Client: Which surface does my binder cover? The target is a DUF1937 domain-containing protein from an unclassified Lentisphaerota bacterium, and this may be just one domain of it.

Target sequence: MIYLASPYSDPDLMVRQQRFLMVCREAANLMRQGEMVYSPIAHGHCISRCGLPFDADYWDAHSRLMLARCESLAVVRLPGWETSVGVQREIEMAKTMGIPIRHVAPRENAPAGAEA

Starting binder: MSRSARRSRRRRRRRLLRWLRTMERLSREFIERAARARGASPETLEEALRQLEEYFAFLRAFVRARYA

Predicted starting complex, target first:
């Protein structure tokens, strides 16, 4: 199982929603290729909207628990990945655990017109 | 598909489903403990656990379909 790190946090819910959809698409692409991925954003986005009294430190602790069970960390290079505090924290967690880190390019999805 | 390839696919499927069960259990226990410690309402916790179950149900369905 691969931990798929991606940017998420933003004050604007619309930005968070777009980042959620983008990583879900990338996760699905990787899984179709035979790689099983765990995305903390695909997992946590809807949960985070339930009104639980959890802060960023809580979600970091949860992510540490999940990452410790994964074989590797993959950083998908979605817009904002370079400056994402969350992604940088996950990279540091993986380094501390001795978990391999790699980067993946996001898949370009051709418009449906490419099939016409 | 050869008999050997089918056995390998079934072993991968079982391993992945066991891994997903373990991950879901760990996440559930962590969320429950933290929510109770922070005084979350039972209704809020129940909804969060439902969302967690839906995510892992999706992953299990994908594994079953991909490694059928």
């Amino acid at each position: 199982m691969i931990y798929l790190a991606s940017p998420y946090s933003d004050p604007d819910l619309m930005v968070r929603q777009q980042r959620f959809l983008m990583v879900c698409r990338e996760a699905a692409n990787l899984m179709r290729q035979g790689e099983m991925v765990y995305s903390p954003i695909a997992h946590g986005h809807c949960i985070s909207r339930c009104g639980l009294p959890f802060d960023a430190d809580y979600w970091d602790a949860h992510s540490r628990l999940m990452l410790a069970r994964c074989e590797s960390l993959a950083v998908v290079r979605l817009p904002g990945w370079e400056t994402s505090v969350g992604v940088q924290r996950e990279i540091e967690m993986a380094k501390t655990m001795g978990i391999p880190i790699r980067h993946v390019a996001p898949r370009e999805n051709a418009p449906a017109g490419a099939e016409a | 598909m050869s008999r050997s390839a089918r056995r390998s696919r079934r072993r991968r499927r079982r391993r992945l489903l066991r891994w997903l069960r373990t991950m879901e259990r760990l996440s559930r226990e962590f969320i429950e403990r933290a929510a109770r410690a922070r005084g979350a309402s039972p209704e809020t916790l129940e909804e969060a656990l439902r969302q967690l179950e839906e995510y892992f149900a999706f992953l299990r369905a994908f594994v079953r379909a991909r490694y059928a």

Consultant: Your 68-residue minibinder lays two helices across a largely hydrophobic face. The first runs from the target's Met1 past Arg69, Leu65 and His62 to Tyr58 and Phe54. The second returns from the target's loop around Leu52, along the helix bearing Cys50 and His43, to Met31 and the strand carrying Met36 and Tyr38. All structures and changes in binding here are computer predictions, not laboratory measurements. Each candidate is compared with the best design so far, the reference.

Client: What happens with phenylalanine in place of the binder's Ser27, tyrosine in place of Ala40 and isoleucine in place of Leu52?

Consultant: That candidate ranks far worse, so the starting design remains the reference. Originally, Ser27 hydrogen-bonds to the target's His62 and touches Met66, Ala40 rests on the target's Pro53, and Leu52 meets the target's His43. The mutant has no reliable placement. A ring replacing a small hydrogen-bonding residue could crowd the interface, but any of the mutations might be responsible.

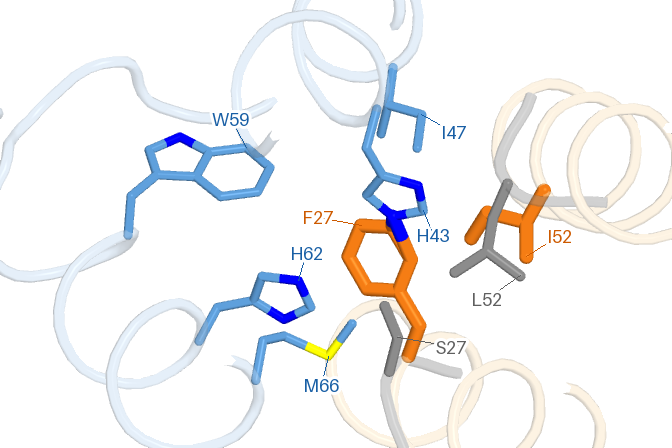
Phenylalanine in place of Ser27 and isoleucine in place of Leu52 near the target's His43, His62 and Met66, with old side chains gray, new ones orange and target residues blue. The close-ups each come from a single predicted structure, whose polar contacts are dashed; a bond that most other predictions lack is treated as absent in the text.

Client: And tryptophan in place of Tyr67?

Consultant: The modelled interaction gets stronger, and this becomes the reference. Near the end of the second helix, tyrosine only grazes the target's Gly34, whereas tryptophan lies against it. Glycine leaves its backbone exposed, which probably suits a broader ring. The binder's Arg12 also gains a hydrogen bond to that backbone, and its Phe56 reaches the target's His43, though its Ala40 leaves the target's Pro53.

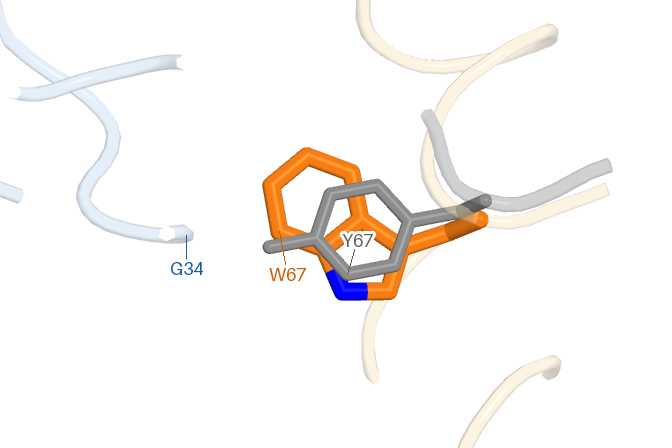
Tryptophan in place of Tyr67, beside the target's Gly34.

Client: What about methionine in place of the binder's Phe62?

Consultant: It ranks far worse and is dropped. Both side chains reach from the second helix to the target's Met31. The binder's Trp19 loses touch with the target's Met36, but the contacts do little to explain so large a fall.

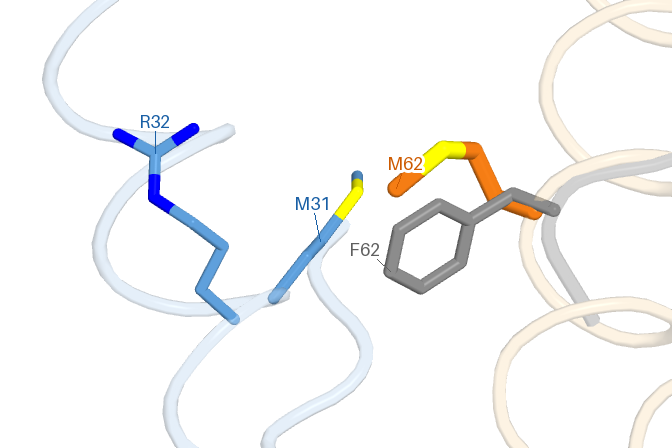
Methionine in place of Phe62, with the target's Met31 and Arg32.

Client: How does isoleucine in place of Phe30 do?

Consultant: The predicted interaction is much weaker, so we keep phenylalanine. Its ring projects from the first helix among the target's Tyr58, Ala61, His62 and Leu65. Isoleucine misses Ala61, and contacts elsewhere lapse, including the binder's Ser27 with the target's Met66. A shorter, branched side chain seems a poor substitute for a flat ring here, although both are hydrophobic.

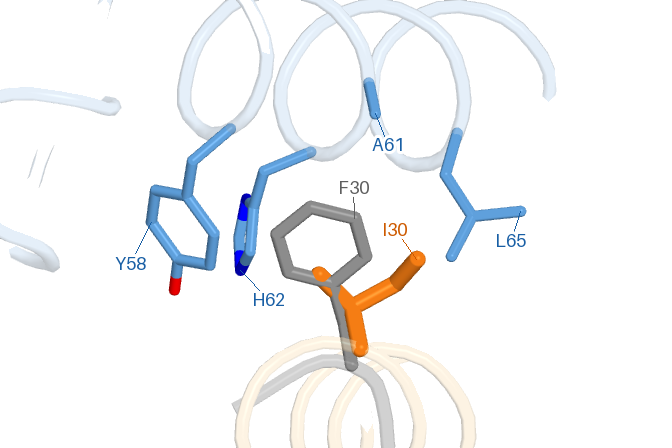
Isoleucine in place of Phe30, among the target's Tyr58, Ala61, His62 and Leu65.

Client: Suppose we put arginine in place of Leu59.

Consultant: That ranks worse, and the reference stands. Leucine, on the second helix, sits against the target's Met31 and Met36. Arginine gives up both for a hydrogen bond to the backbone of the target's Val37. That bond probably cannot repay the lost hydrophobic packing and the cost of bringing a charge between methionines.

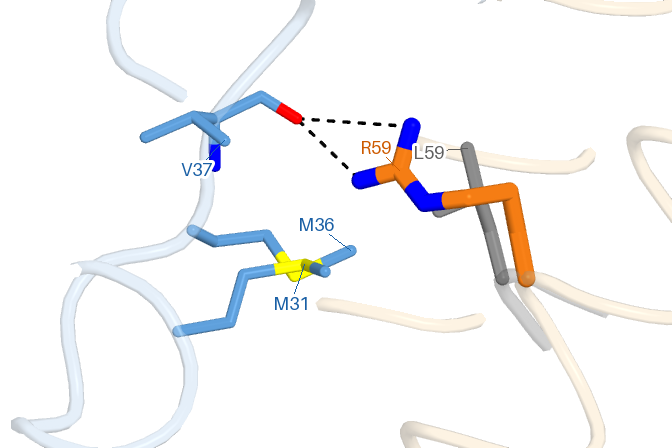
Arginine in place of Leu59, near the target's Met31, Met36 and Val37.

Client: What does tyrosine in place of the binder's Leu52 do?

Consultant: It ranks far worse and is set aside. In the reference, leucine fits against the target's His43 and Ile47, while the tyrosine version has no trustworthy bound arrangement. My inference is that this spot has too little room for a large ring.

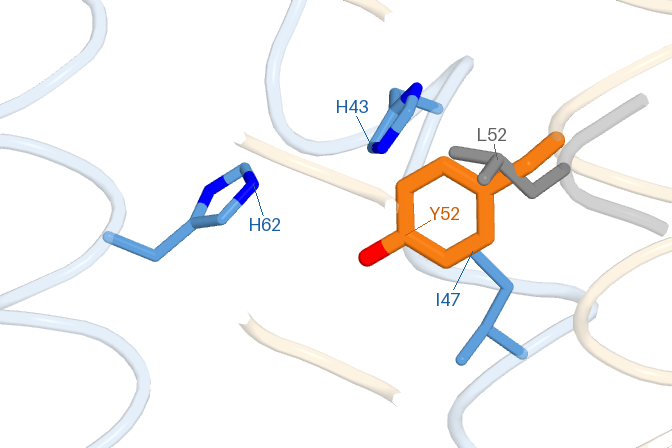
Tyrosine in place of the binder's Leu52, near the target's His43, Ile47 and His62.

Client: And phenylalanine in place of Trp19?

Consultant: The modelled interaction gets weaker, so tryptophan stays. From the first helix it touches the target's Met1, Met36 and Tyr38 and hydrogen-bonds to the backbone of Arg69. Phenylalanine meets Met1 and Arg69 but has no ring nitrogen to donate that bond. It may keep the awkwardness of a bulky ring without tryptophan's compensating contacts.

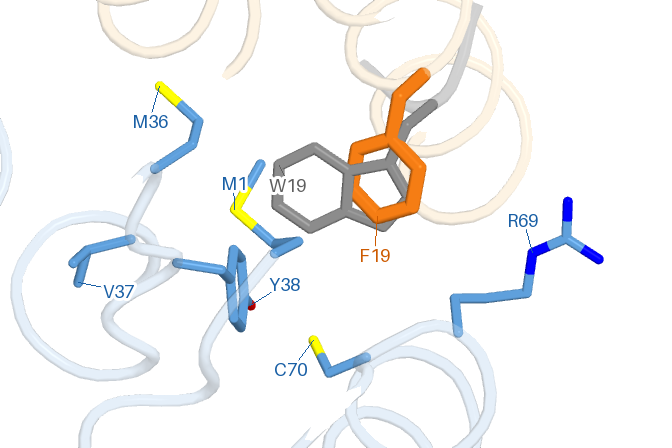
Phenylalanine in place of Trp19, with the target's Met1, Met36, Tyr38 and Arg69.

Client: What about glutamine in place of Tyr55?

Consultant: This candidate ranks far below the reference and goes no further. Tyrosine, midway along the second helix, lies against the target's Ala42 and His43. Glutamine still touches His43 and bonds to its backbone, but loses Ala42. The binder's nearby Gln51 and Leu52 also lose contacts, suggesting that the ring helps seat this whole stretch.

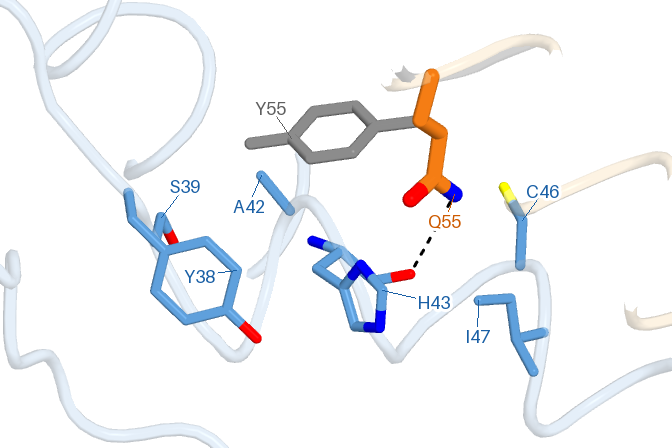
Glutamine in place of Tyr55, near the target's Tyr38, Ala42 and His43.

Client: How about glutamate in place of Phe30?

Consultant: Far worse in the ranking, so phenylalanine stays again. Its packing with the target's Tyr58, Ala61, His62 and Leu65 gives way to a complex too uncertain to interpret. Removing the ring and pressing a negative charge into a mostly nonpolar site are both likely costs.

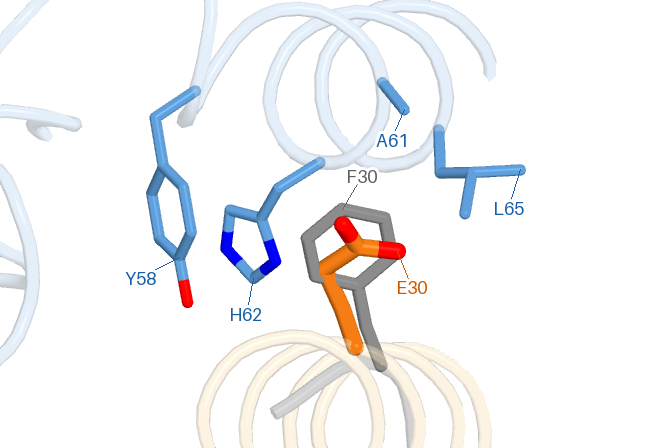
Glutamate in place of Phe30, with the target's Tyr58, Ala61, His62 and Leu65.

Client: Take three together in the binder: valine in place of Thr44, serine in place of Leu52 and threonine in place of Phe62.

Consultant: The predicted interaction gets stronger, and all three enter the reference. Valine keeps threonine's contacts with the target's Gly51 and Leu52, with a more hydrophobic surface. Serine trades leucine's packing on the target's His43 and Ile47 for a hydrogen bond to His43, which fits the idea of limited room. Threonine still touches the target's Met31, and the binder's Phe58 now does too. No single mutation can take the credit, but in this combination position 62 needs no ring, despite methionine's poor showing there.

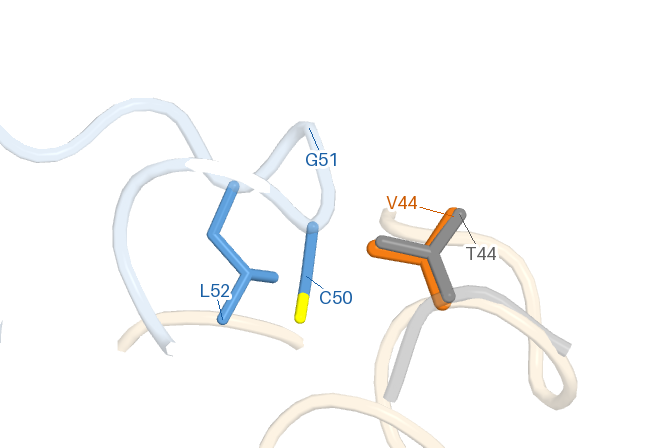
Valine in place of Thr44, beside the target's Cys50, Gly51 and Leu52.

Client: What if we use histidine in place of Phe30?

Consultant: The ranking is about the same, so the reference is unchanged. Histidine keeps the contacts with the target's Tyr58, Ala61 and His62 and also touches Leu65. Set beside isoleucine and glutamate, this suggests that a flat ring matters more here than hydrophobicity alone.

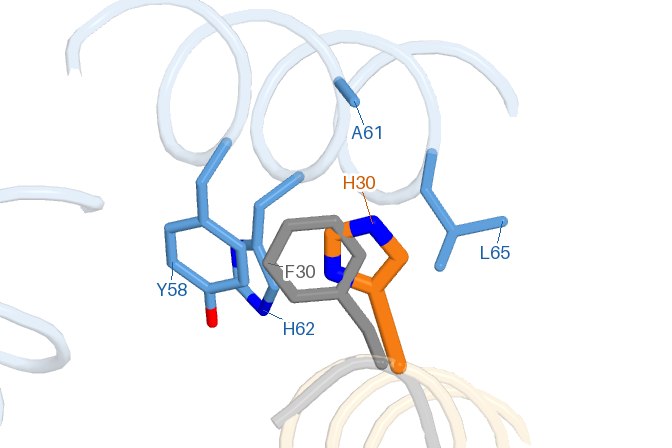
Histidine in place of Phe30, among the target's Tyr58, Ala61, His62 and Leu65.

Client: And tyrosine in place of Leu26, tyrosine in place of Ala48 and glutamine in place of Tyr55?

Consultant: That ranks far worse and is discarded, with no dependable pose. In the reference, Leu26 meets the target's Leu65 and Arg69, and Ala48 nestles against the target's Cys50 and Leu52. Tyr55 touches the target's Tyr38, Ala42 and His43 and bonds to the backbone of Ser39. Glutamine at 55 already fares badly alone, so it could explain the result without either new tyrosine being at fault.

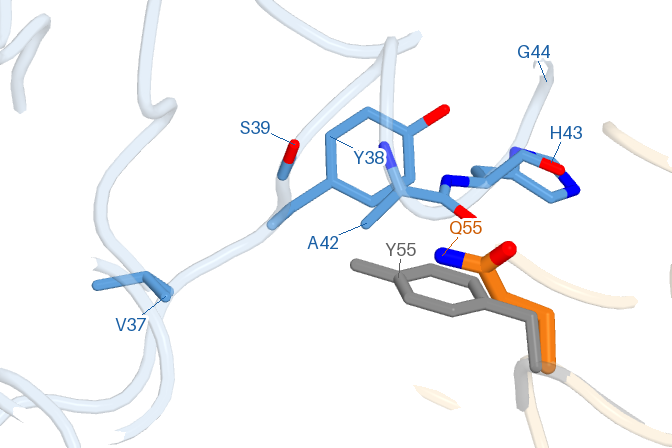
Glutamine in place of Tyr55, overlaid on the reference's pose, near the target's Tyr38, Ser39, Ala42 and His43.

Client: What about aspartate in place of Glu47?

Consultant: The modelled interaction holds steady, and glutamate is kept. Either residue, early in the second helix, touches the target's Cys50. Shortening the side chain preserves both charge and contact, so its exact reach seems unimportant.

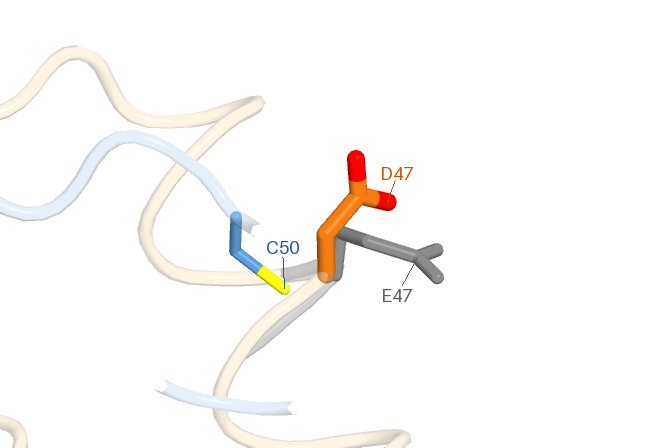
Aspartate in place of Glu47, next to the target's Cys50.

Client: And glutamate in place of Thr22?

Consultant: It ranks about level with the reference, which stays. Threonine, on the first helix, just brushes the target's Arg69, while glutamate forms a salt bridge with it. Such pairs often gain little at a protein surface, where water already satisfies both charges, and that may apply here.

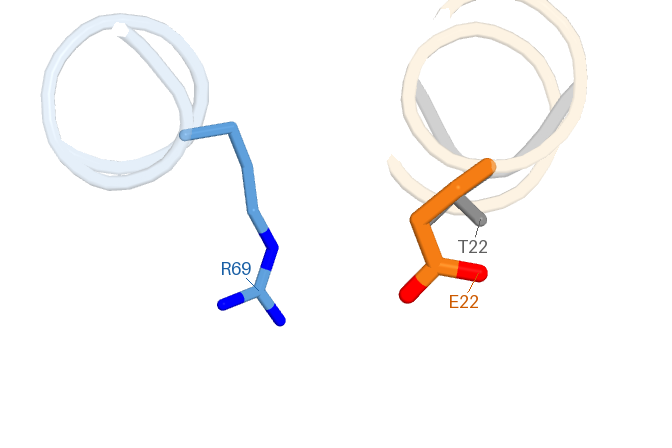
Glutamate in place of Thr22, with the target's Arg69.

Client: How does threonine in place of Trp19 fare?

Consultant: It ranks better and becomes the new reference. Tryptophan here touches the target's Met1, Arg69 and Cys70 and bonds to the backbone of Arg69, whereas threonine only rests against Arg69. The binder's Leu16 now reaches the target's Met1, while its Leu26 leaves the target's Leu65. The contacts don't readily explain the gain. Perhaps shedding the ring lets the helix settle, a relief that phenylalanine would not offer.

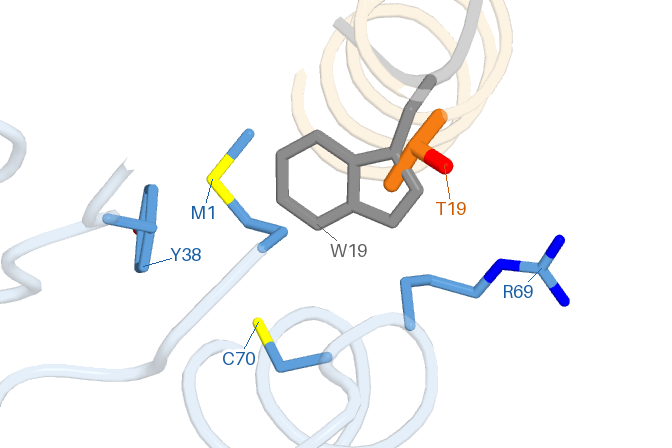
Threonine in place of Trp19, near the target's Met1, Arg69 and Cys70.

Client: What happens with isoleucine in place of Leu16, isoleucine in place of Leu26 and glutamine in place of Ala48?

Consultant: The computed interaction gets weaker, and none is carried forward. Position 16 keeps the target's Met36 but loses Met1, and position 26 shifts from the target's Arg69 to Leu65 and Met66. Glutamine retains alanine's contacts, adding the target's Ile47 and a bond to the backbone of Cys50. Meanwhile the binder's Phe30 moves off the target's Ala61 and Leu65 toward Trp59. That disturbance may outweigh the additions, though I cannot pin it on one mutation.

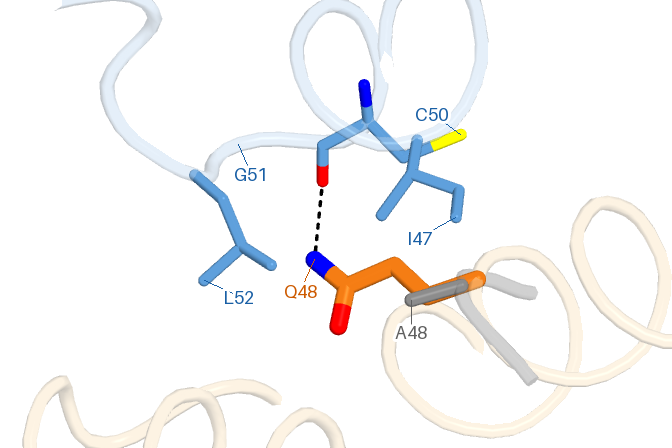
Glutamine in place of Ala48, with the target's Ile47, Cys50 and Leu52.

Client: And phenylalanine in place of the binder's Ile31?

Consultant: There is no real change in the ranking, so isoleucine remains. From the first helix it only skims the target's Ile47, Phe54 and Tyr58, whereas phenylalanine settles against Ile47, Phe54, Trp59 and His62. There seems to be room for a ring, but the fuller packing brings no predicted benefit.

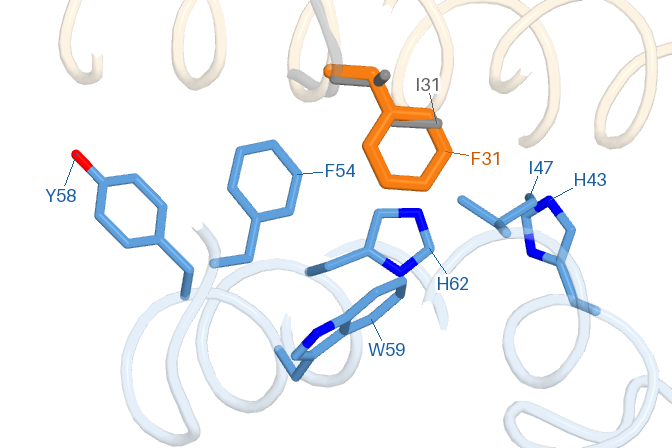
Phenylalanine in place of Ile31, among the target's Ile47, Phe54, Trp59 and His62.

Client: What about phenylalanine in place of Arg12, isoleucine in place of Thr19 and glutamine in place of Met23?

Consultant: The candidate ranks much worse and is rejected, with no convincing placement on the target. Among these first-helix residues, Arg12 scarcely reaches the target's Glu71, Thr19 touches the target's Arg69, and Met23 lies against the target's Tyr38, Met66 and Arg69. Making that well-packed methionine polar is a plausible cause, but the mutations cannot be separated.

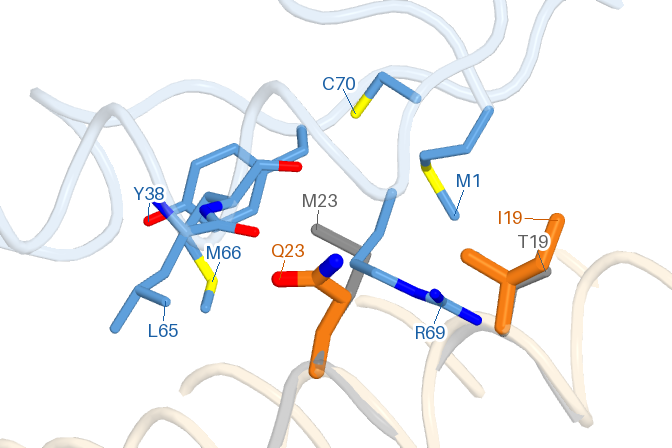
Glutamine in place of Met23 and isoleucine in place of Thr19, overlaid on the reference's pose, near the target's Tyr38, Met66 and Arg69.

Client: And valine in place of Ala34?

Consultant: The modelled interaction is essentially unchanged, and alanine stays. Both sit late in the first helix against the target's Phe54 and Tyr58, and the binder's Val44 picks up the target's Cys50. The extra bulk appears to be tolerated without helping.

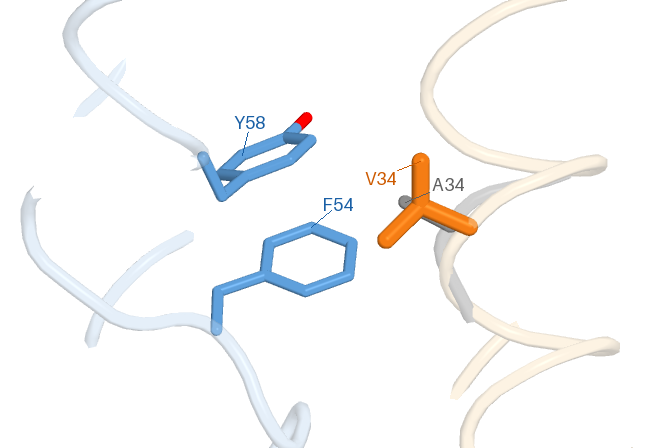
Valine in place of Ala34, against the target's Phe54 and Tyr58.

Client: So which design is best overall?

Consultant: The one with threonine in place of Trp19, valine in place of Thr44, serine in place of Leu52, threonine in place of Phe62 and tryptophan in place of Tyr67. It ranks far better than the start, and its interface is predicted with confidence.

Its sequence: MSRSARRSRRRRRRRLLRTLRTMERLSREFIERAARARGASPEVLEEALRQSEEYFAFLRATVRARWA

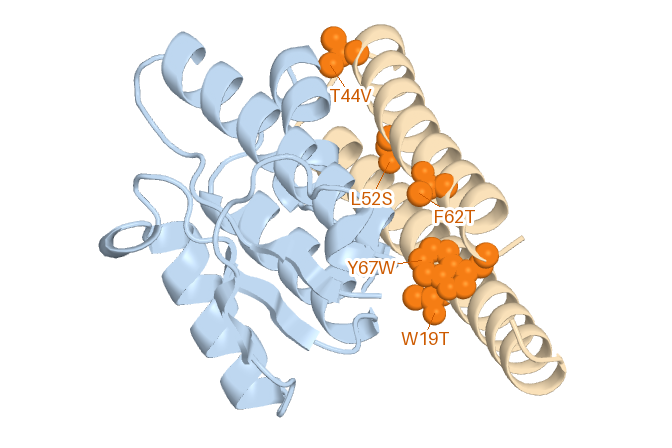
The whole final complex, with the target pale blue, the binder pale orange and side chains that differ from the start as orange spheres.

Client: What does this target want from a binder?

Consultant: The predictions favor a flat ring at binder position 30, phenylalanine or histidine, against the target's Tyr58 and His62. They favor tyrosine at 55 by the target's Ala42 and His43, leucine at 59 by its Met36, and tryptophan at 67 over its Gly34. The binder's Met23 and Ser27 also sit at the heart of the modelled interface, though neither is changed alone.

Elsewhere in the binder, modest side chains do well: threonine at 19 and, as a set, valine at 44, threonine at 62 and serine at 52, which bonds to the target's His43. Positions 22, 31, 34 and 47 tolerate their substitutions without gain.

The predictions argue against isoleucine or glutamate at 30, glutamine at 55, arginine at 59, tyrosine at 52, methionine at 62 and phenylalanine at 19. An added hydrogen bond or salt bridge is no promise of stronger predicted binding, especially when it displaces well-fitted hydrophobic packing.